# Antibody side chains at the surface of an FeS cluster biogenesis domain

A surface of strands and loops poses a mixed chemical problem: nonpolar side chains favor burial, while backbone groups and carboxylates need partners to replace the water they lose. Here an antibody Fv meets such a site on an FeS cluster biogenesis domain-containing protein from Actinomycetota. All structures and outcomes are computed, not measured.

Target: MLTLTPSAVEAVDALLHSPAVPDDAGLRIATAGESQLSVEIVPEPAPGDQVIEDGGARVFVDPEAAPMLDDVQLEARAQGDQIAFGLRPRFGGNGSGG

Starting antibody: VH: QVQLQQSGAELARPGASVKLSCKATGYTFTDYYIQWVKQRPGQGMEWIGAIDPGMGWTRYTQKFKGKATLTADKSSSTAFMQLRSLASEDSAVYYCARSPSWHTLGSFDYWGQGTTLTVSS VL: QAVVTQESALTTSPGETVTLTCRSSTGEDWIGVTYNWVQEKPDHLFTGLIGGTTNRIPGVPARFSGSLIGDKAALTITGAQTEDEAIYFCALHLVLFNVFGGGTKLTVL

Computed backbone of the complex, before any changes:
């Protein structure tokens, strides 16, 4: 199951609490092609979406994308006035990561 | 057939405001985002922002926050962009464009014909 | 801030296959980065070609295809035609924003 780094929690929280964003909105991750993921702010989850909440962050994962997101973390970086998201490996339950 | 019909050319003085329109026909207006793009000769194209006409939800590139205001009127199926505090760098052709049926900002399927704005002293 | 780079000009001939490329300053491990392709013909006639990096917009001729090759997006025209002479813009999509490249002038001789 996808987890969020502190940077992702902070970024998603900020995006969802921007002016004019609906209260139930979330960051939705879906397939955009054979090996790509799309990331969009949506007003509500789609039927069958996995819902992940962490602090003020809300992330929806399309069922087709969910297998691609096992054992990874969502991270965020600011690029000027833009926010970009990436995936990084999560060490398993017996790993030495931190 | 999907069509975006933009308002006619505008001539304005520095410091004024203008309101450009984009009338949508041939589809359900509230099911698609309307995006706005600025094109200056030799300067390429700049994405201004987008509006969800159903919810009124808007987004802007930082450069255009405070410069542009996007609105939509559901009853007339028309999107609007107001530009305030006009300066010479606002002289450009402005386009509206539609996002495809999945409500993403990452696509531009149909475009308006453009509205030329000239700001002269 | 993100920068999108395209070839300034390319020349091809009718029947040839030509590939236009688009690179952004985003990292290879970023997600939600997709590329769109838009055609501008004379008198500001804009037409969408590709959305979501690979998805041909309905009504676009099958000779147009989009792909991701390494860190670049690509628009391939298989069997170019004289009416394909145009300016082609790549637009990078990030969650809240789009960023256009400078456009590629395609000449078909």
């Amino acid at each position: 199951m996808l987890t969020l780094t502190p940077s992702a929690v902070e970024a998603v929280d900020a995006l969802l609490h921007s002016p004019a964003v609906p209260d139930d909105a979330g960051l939705r991750i879906a397939t955009a092609g054979e090996s790509q993921l799309s990331v969009e702010i949506v007003p509500e989850p789609a039927p069958g979406d996995q819902v992940i909440e962490d602090g003020g962050a809300r992330v929806f994962v399309d069922p087709e994308a969910a297998p691609m997101l096992d054992d990874v973390q969502l991270e965020a970086r600011a690029q000027g006035d833009q926010i970009a998201f990436g995936l990084r490996p999560r060490f398993g339950g017996n790993g030495s990561g931190g | 057939q999907v069509q975006l019909q933009q308002s006619g050319a505008e001539l304005a003085r520095p410091g004024a405001s203008v309101k450009l329109s984009c009338k949508a026909t041939g589809y359900t207006f509230t099911d698609y985002y309307i995006q706005w793009v600025k094109q200056r000769p030799g300067q390429g194209m700049e994405w201004i922002g987008a509006i969800d006409p159903g919810m009124g939800w808007t987004r802007y590139t930082q450069k255009f926050k405070g410069k542009a205001t996007l609105t939509a009127d559901k009853s007339s199926s028309t999107a609007f962009m107001q530009l305030r505090s006009l300066a010479s760098e606002d002289s450009a052709v402005y386009y509206c464009a539609r996002s495809p049926s999945w409500h993403t900002l990452g696509s531009f399927d149909y475009w308006g014909q453009g509205t030329t704005l000239t700001v002269s002293s | 801030q993100a920068v999108v780079t395209q070839e300034s000009a390319l020349t091809t001939s009718p029947g040839e296959t030509v590939t236009l490329t688009c690179r952004s300053s985003t990292g290879e491990d970023w997600i939600g980065v997709t590329y769109n392709w838009v055609q501008e013909k004379p008198d500001h006639l804009f037409t969408g070609l590709i959305g979501g990096t690979t998805n041909r917009i309905p009504g676009v001729p099958a000779r147009f295809s989009g792909s991701l090759i390494g860190d670049k997006a690509a628009l391939t025209i298989t069997g170019a035609q004289t009416e394909d002479e145009a300016i082609y813009f790549c637009a990078l999509h990030l969650v809240l924003f789009n960023v256009f490249g400078g456009g590629t002038k395609l000449t078909v001789l």

Numbering is sequential along each chain. Antibody residues are marked heavy or light, and each variant is compared with the template, the best design so far.

## Heavy CDR2 and light CDR1

The first variant combines heavy Trp57→His and light Thr54→Leu. The tryptophan covers target Ala20, Val21, Pro22, Ile41 and Val42 and hydrogen-bonds to the Ala20 backbone; the threonine grazes target Ala32. Predicted affinity decreases sharply, and no reliable complex emerges. Histidine may be too small and polar for this patch, although either replacement could be responsible.

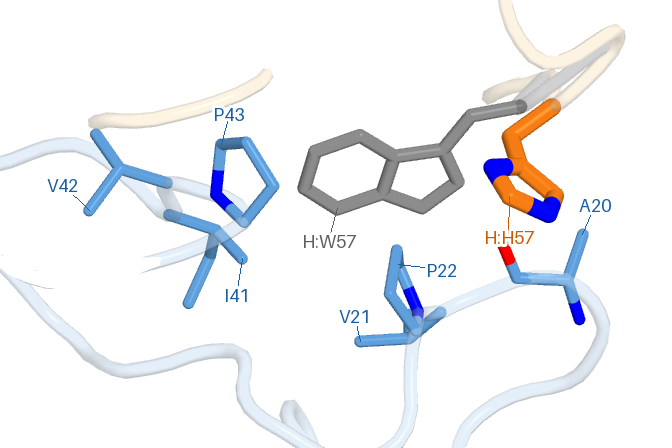
Heavy Trp57→His near target Ala20, Pro22 and Ile41, with the variant laid onto the earlier pose (old side chain gray, new orange, target blue). These views use one predicted model apiece and draw its polar contacts as dashes; the text follows the consensus of the predictions, so the two can differ.

Heavy Leu105→Gln accompanies light Gly32→Ser. The leucine skims target Glu40, and the glycine pairs with target Leu37 through a backbone hydrogen bond. This variant is predicted to bind worse. Heavy Gln105 reaches target Ser38, while light Ser32 contacts target Val39 and bonds to the Phe85 backbone instead. The change of partner suggests that a side chain here disturbs the loop's alignment.

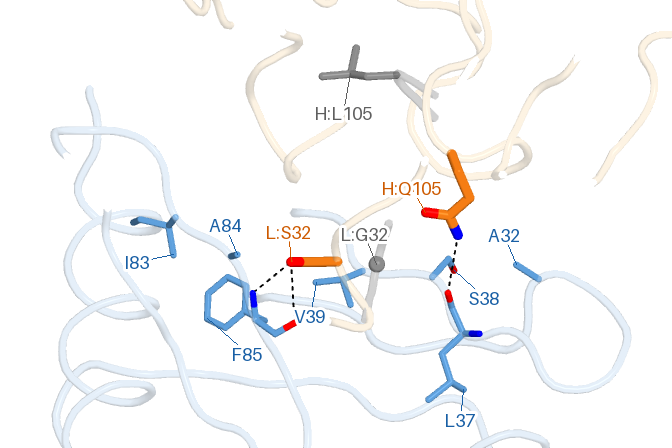
Light Gly32→Ser and heavy Leu105→Gln, with target Leu37, Ser38, Val39 and Phe85.

Heavy Leu105→Asn alters the same marginal contact, this time with light Ile31→Tyr. The isoleucine nestles among target Leu37, Val39, Phe85 and Leu87, pairing its backbone with Phe85. The combination is far inferior by the score, and its placement is uncertain. A long, hydroxyl-tipped ring probably fits this hydrophobic groove poorly.

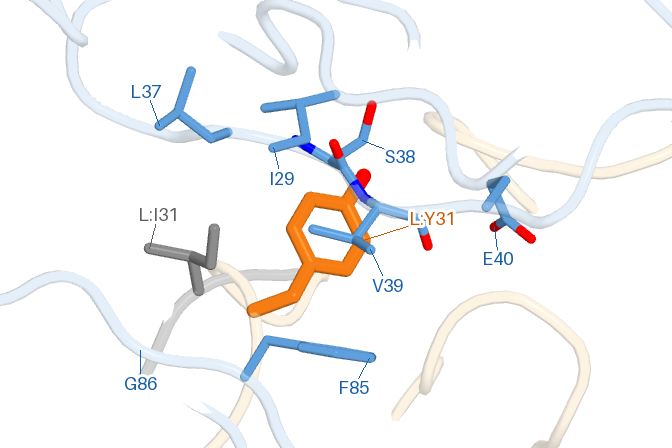
Light Ile31→Tyr near target Leu37, Val39 and Phe85, with the variant laid onto the earlier pose.

Heavy Met55→Ser and light Thr54→Ser shorten residues that respectively rest on target Pro22 and graze target Ala32. Predicted affinity increases, and both enter the template. The serines only brush the target, heavy at Ala20 and light at Gly33, but light Val33 gains a backbone hydrogen bond to target Gln36, and light Leu68 meets target Glu34. Smaller side chains may let neighboring residues settle closer.

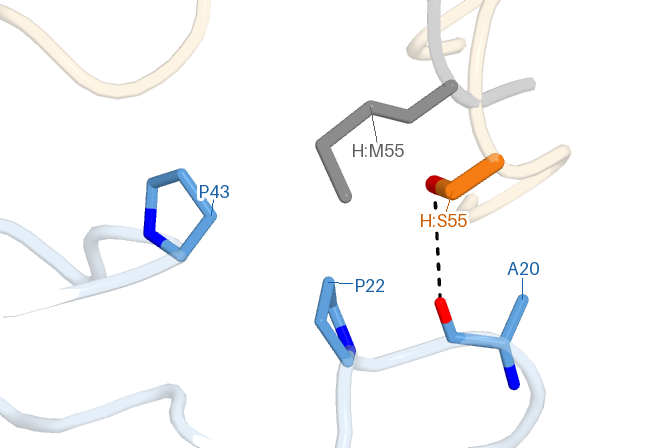
Heavy Met55→Ser with target Ala20, Pro22 and Pro43.

## The CDR3 loops and their neighbors

Light Gly32→Tyr and light His93→Arg replace the backbone partner of target Leu37 and a hydrogen-bond partner of target Glu40. The variant is predicted to bind much worse, with no dependable binding mode. Arginine could complement glutamate in principle, but its length, or a ring crowding the glycine site, may outweigh that attraction.

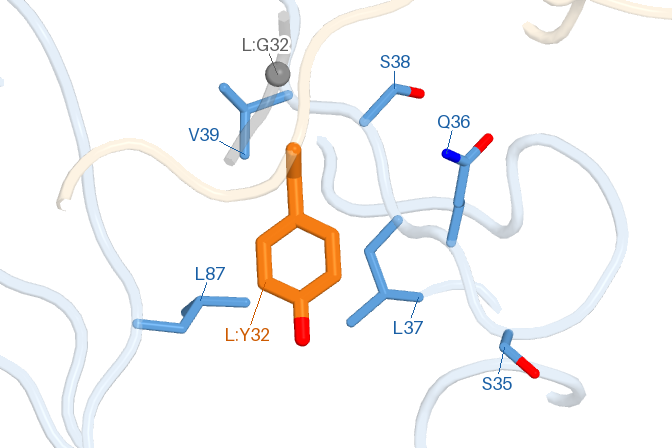
Light Gly32→Tyr with target Gln36, Leu37, Val39 and Leu87.

Heavy Trp102→Gly removes a ring lying against target Pro22, Ile41, Val42 and Pro43. Predicted affinity is essentially unchanged, so the template stands. Glycine makes no lasting contact, but heavy Tyr33 hydrogen-bonds to the target Ile41 backbone and the heavy Gly106 backbone to target Glu40, possibly compensating.

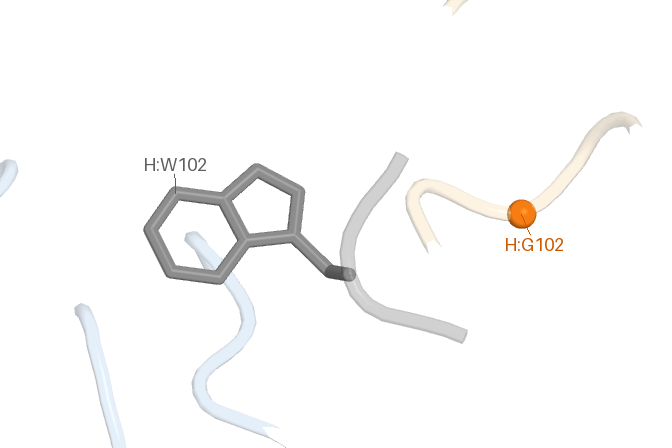
Heavy Trp102→Gly, with the old binder laid onto the new pose and no target residue near enough to draw.

Light Phe97→Gln changes a residue resting against target Gln82. The result is superior by the score and becomes the template. Glutamine keeps that contact and hydrogen-bonds to target Asp81; heavy Ser55 also meets target Pro22, and light Leu94 meets Gln82. This lone replacement suggests that an amide suits the polar rim better than a phenyl ring.

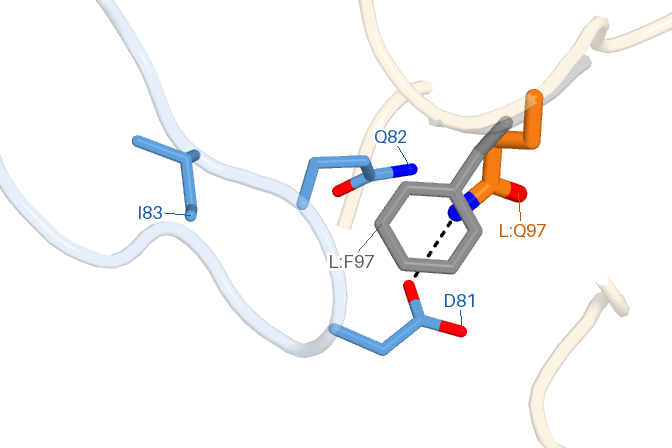
Light Phe97→Gln with target Asp81, Gln82 and Ile83.

## The Phe85 groove and the Pro22 patch

Heavy Tyr33→His, at a slight contact with target Ile41, is paired with light Ile31→His in the hydrophobic groove. Predicted affinity decreases and the pose shifts. Heavy His33 holds no steady contact, light His31 moves to target Leu87 and Pro89, and light Gly32 loses its bond to target Leu37. As with tyrosine, a polar ring seems a poor substitute for the isoleucine.

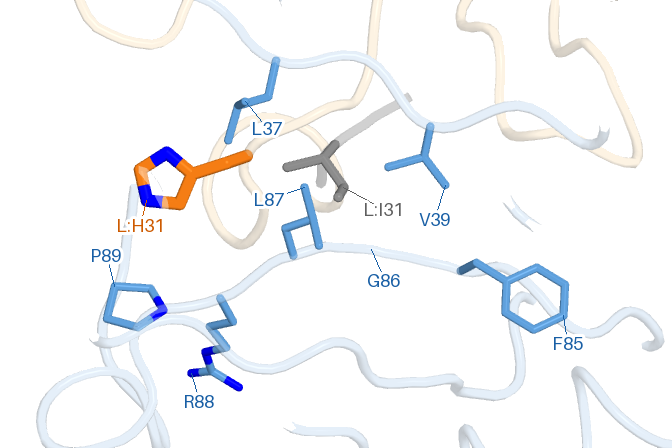
Light Ile31→His with target Leu37, Phe85, Leu87 and Pro89.

Heavy Trp57→Leu comes with light Val33→Arg. The tryptophan now covers target Ala20, Val21 and Ile41, and the valine's backbone bonds to target Gln36. This pair is far inferior by the score and yields no trustworthy pose. Leucine, like histidine, may lack the indole's breadth, though the arginine could also disrupt light CDR1.

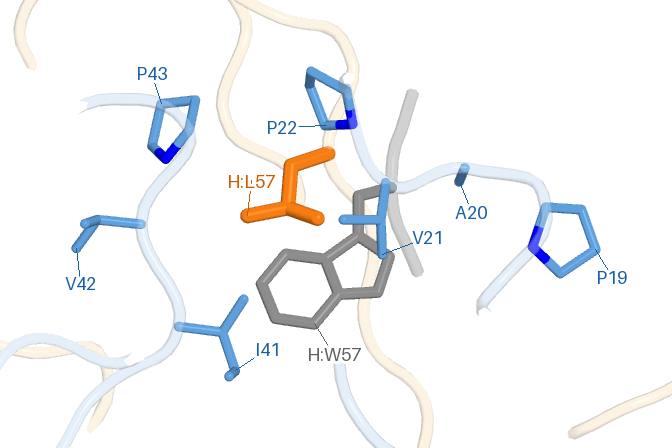
Heavy Trp57→Leu with target Ala20, Val21, Pro22 and Ile41.

Heavy Asp52→Met replaces a residue without stable target contact, while light Thr34→Leu replaces one just reaching target Ala32 and Gln36. The variant is predicted to bind better, and both are retained. Methionine lies against target Pro22 and Pro43, and leucine against target Ala32, Gln36 and Ser38. Each plausibly buries surface that the shorter, polar residue leaves uncovered.

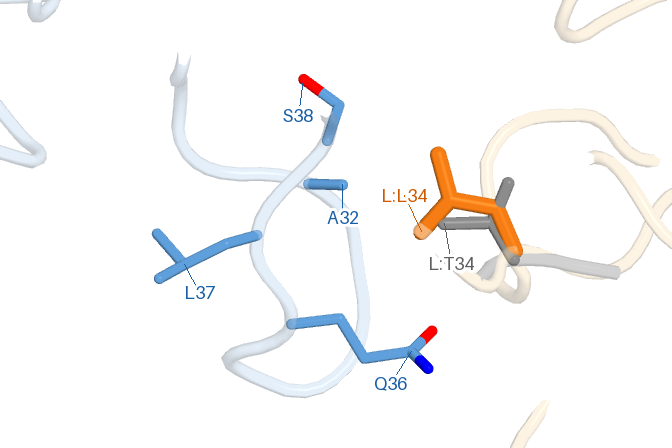
Light Thr34→Leu with target Ala32, Gln36 and Ser38.

Light Gly32→Leu again alters the partner of target Leu37, alongside light Asn55→Leu at a faint contact with target Gly33. Predicted affinity decreases greatly. Light Leu55 only skims target Ala32. Light Leu32 occupies the groove and pairs with the target Phe85 backbone, while light Ile31 loses target Leu37 and Val39. The new leucine apparently displaces its neighbor, shifting the loop's register.

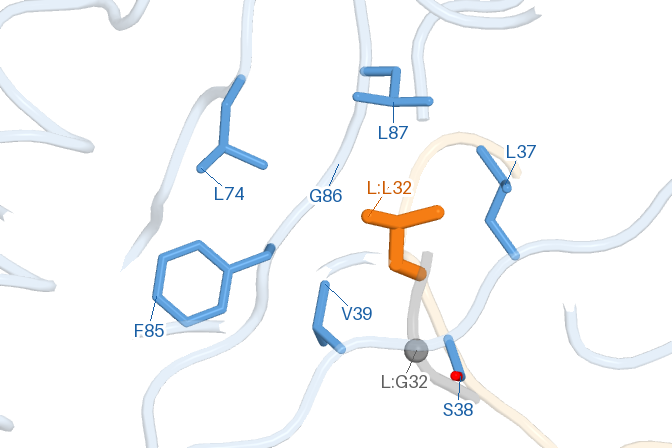
Light Gly32→Leu with target Leu37, Val39, Phe85 and Leu87.

The same light Gly32→Leu is combined with light Val95→Ala, which trims a side chain touching target Val39 and Phe85. Again the variant is predicted to bind much worse, now without a well-defined complex. Alanine probably leaves a gap, compounding any disturbance at the glycine site.

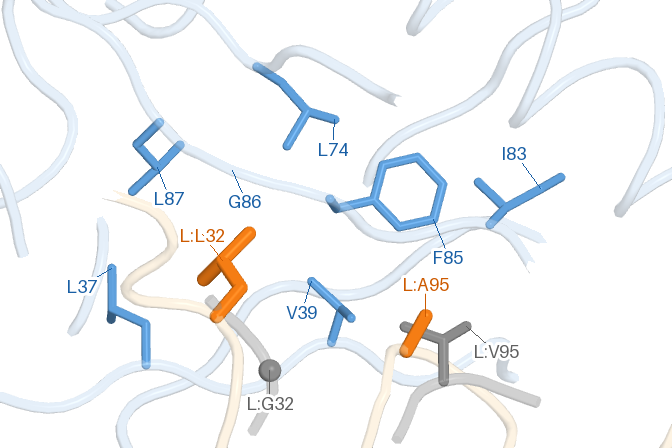
Light Gly32→Leu and light Val95→Ala with target Leu37, Val39 and Phe85.

## The edges of the site and light CDR3

Heavy Gly54→Tyr adds a ring where there is no persistent contact, and light Trp30→Gln removes one from target Gln79 and Ala84. The pair is superior by the score and is carried forward. Tyrosine meets target Pro22 and Pro43, glutamine keeps Ala84, and heavy Lys65 gains a salt bridge to target Asp81. Aromatic rings pack well against proline, a plausible benefit, though neither replacement is tested alone.

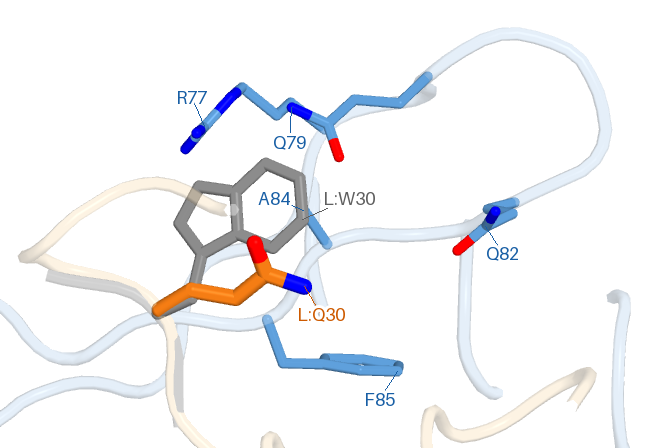
Light Trp30→Gln with target Gln79, Ala84 and Phe85.

Light Asp29→Leu is joined by light Leu96→Phe. The aspartate now only skirts target Phe85, Gly86 and Leu87; the leucine fits against target Leu15, Gln82 and Ile83. A large decrease in predicted affinity follows. Light Leu29 grazes target Arg77, light Phe96 keeps Leu15 but trades the others for Phe85, and the heavy Lys65 salt bridge disappears. The ring may be too bulky, or the lost charge may matter.

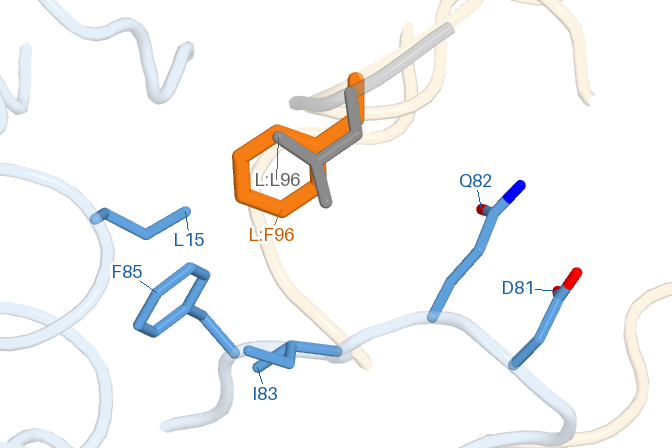
Light Leu96→Phe with target Leu15, Gln82, Ile83 and Phe85.

Heavy Trp102→Gly recurs on this template, where the tryptophan touches target Val42 and its backbone bonds to target Arg28. The variant is predicted to bind about as well and is not adopted. Glycine loses those contacts, while heavy His103 reaches target Pro43 and heavy Thr104 reaches target Glu40. Neighbors again appear to compensate.

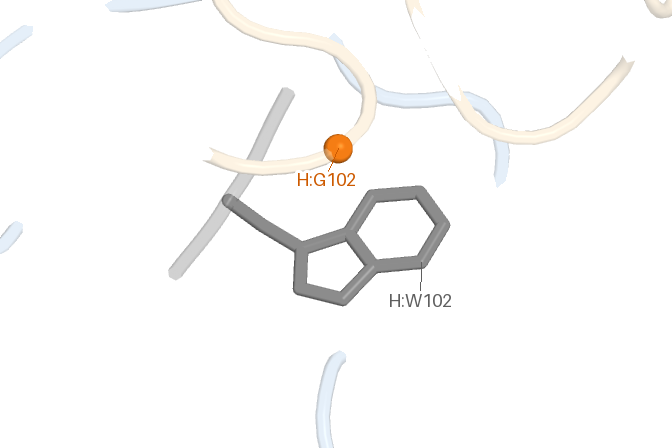
Heavy Trp102→Gly, with the old binder laid onto the new pose and no target residue within drawing range.

Heavy Arg59→Lys keeps the charge of a residue salt-bridged to target Glu40. Predicted affinity holds level, and arginine stays. Lysine finds no steady partner, and heavy Lys65 also releases target Asp81, suggesting that these salt bridges contribute little net stability.

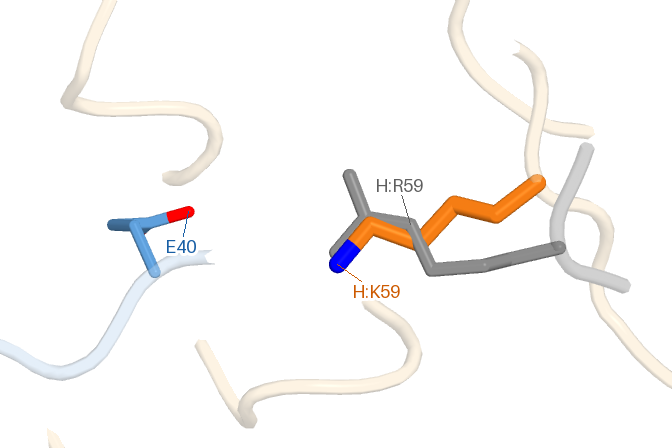
Heavy Arg59→Lys with target Glu40.

Heavy Thr104→Gly changes a residue with no regular contact, and light Val95→Leu enlarges one against target Val39 and Phe85. The variant ties with the template by the score and is set aside. Glycine stays clear of the target; leucine keeps both contacts and adds target Leu27 and Glu40. Heavy Met52 loses target Pro43, perhaps offsetting any gain.

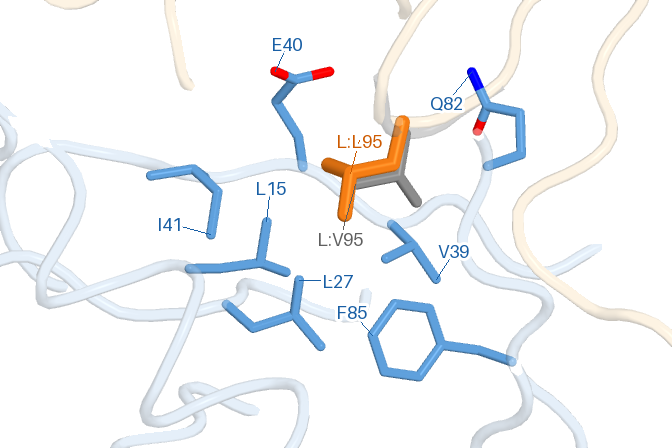
Light Val95→Leu with target Leu27, Val39, Glu40 and Phe85.

## What the predictions favor

The best design carries heavy Asp52→Met, Gly54→Tyr and Met55→Ser with light Trp30→Gln, Thr34→Leu, Thr54→Ser and Phe97→Gln. Its interface is confidently modeled, and it is predicted to bind far better than the starting antibody.

Final antibody: VH: QVQLQQSGAELARPGASVKLSCKATGYTFTDYYIQWVKQRPGQGMEWIGAIMPYSGWTRYTQKFKGKATLTADKSSSTAFMQLRSLASEDSAVYYCARSPSWHTLGSFDYWGQGTTLTVSS VL: QAVVTQESALTTSPGETVTLTCRSSTGEDQIGVLYNWVQEKPDHLFTGLIGGTSNRIPGVPARFSGSLIGDKAALTITGAQTEDEAIYFCALHLVLQNVFGGGTKLTVL

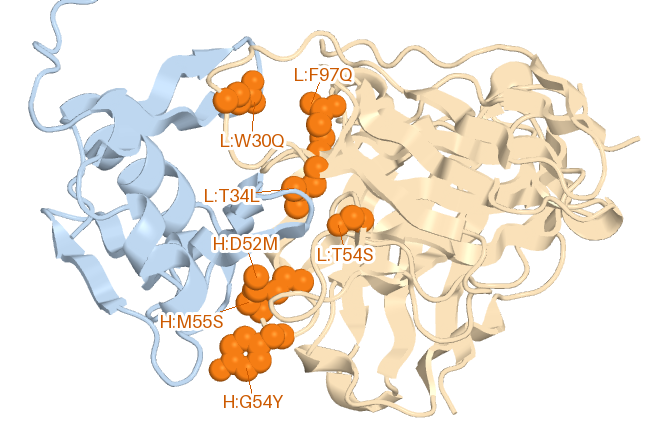
The final complex, with the target pale blue, the antibody pale orange and side chains that differ from the start as orange spheres.

Although most replacements are tested in pairs, the predictions favor a consistent core: light Ile31 in the groove of target Leu37, Val39, Phe85 and Leu87, with light Gly32 pairing to the Leu37 backbone. Aliphatic side chains complete it, with valine or leucine at light 95, and leucine at light 34 and 96. The target patch around Ala20, Pro22 and Pro43 favors broad nonpolar cover from heavy Trp57, Met52 and Tyr54, beside a small Ser55. The rim at target Asp81 and Gln82 suits glutamine at light 97.

Heavy Trp102 and the salt bridges from heavy Arg59 and Lys65 appear individually dispensable. The changes to avoid, on these predictions, are a side chain at light 32, polar rings at light 31, smaller residues at heavy 57 and, more tentatively, a ring at light 96.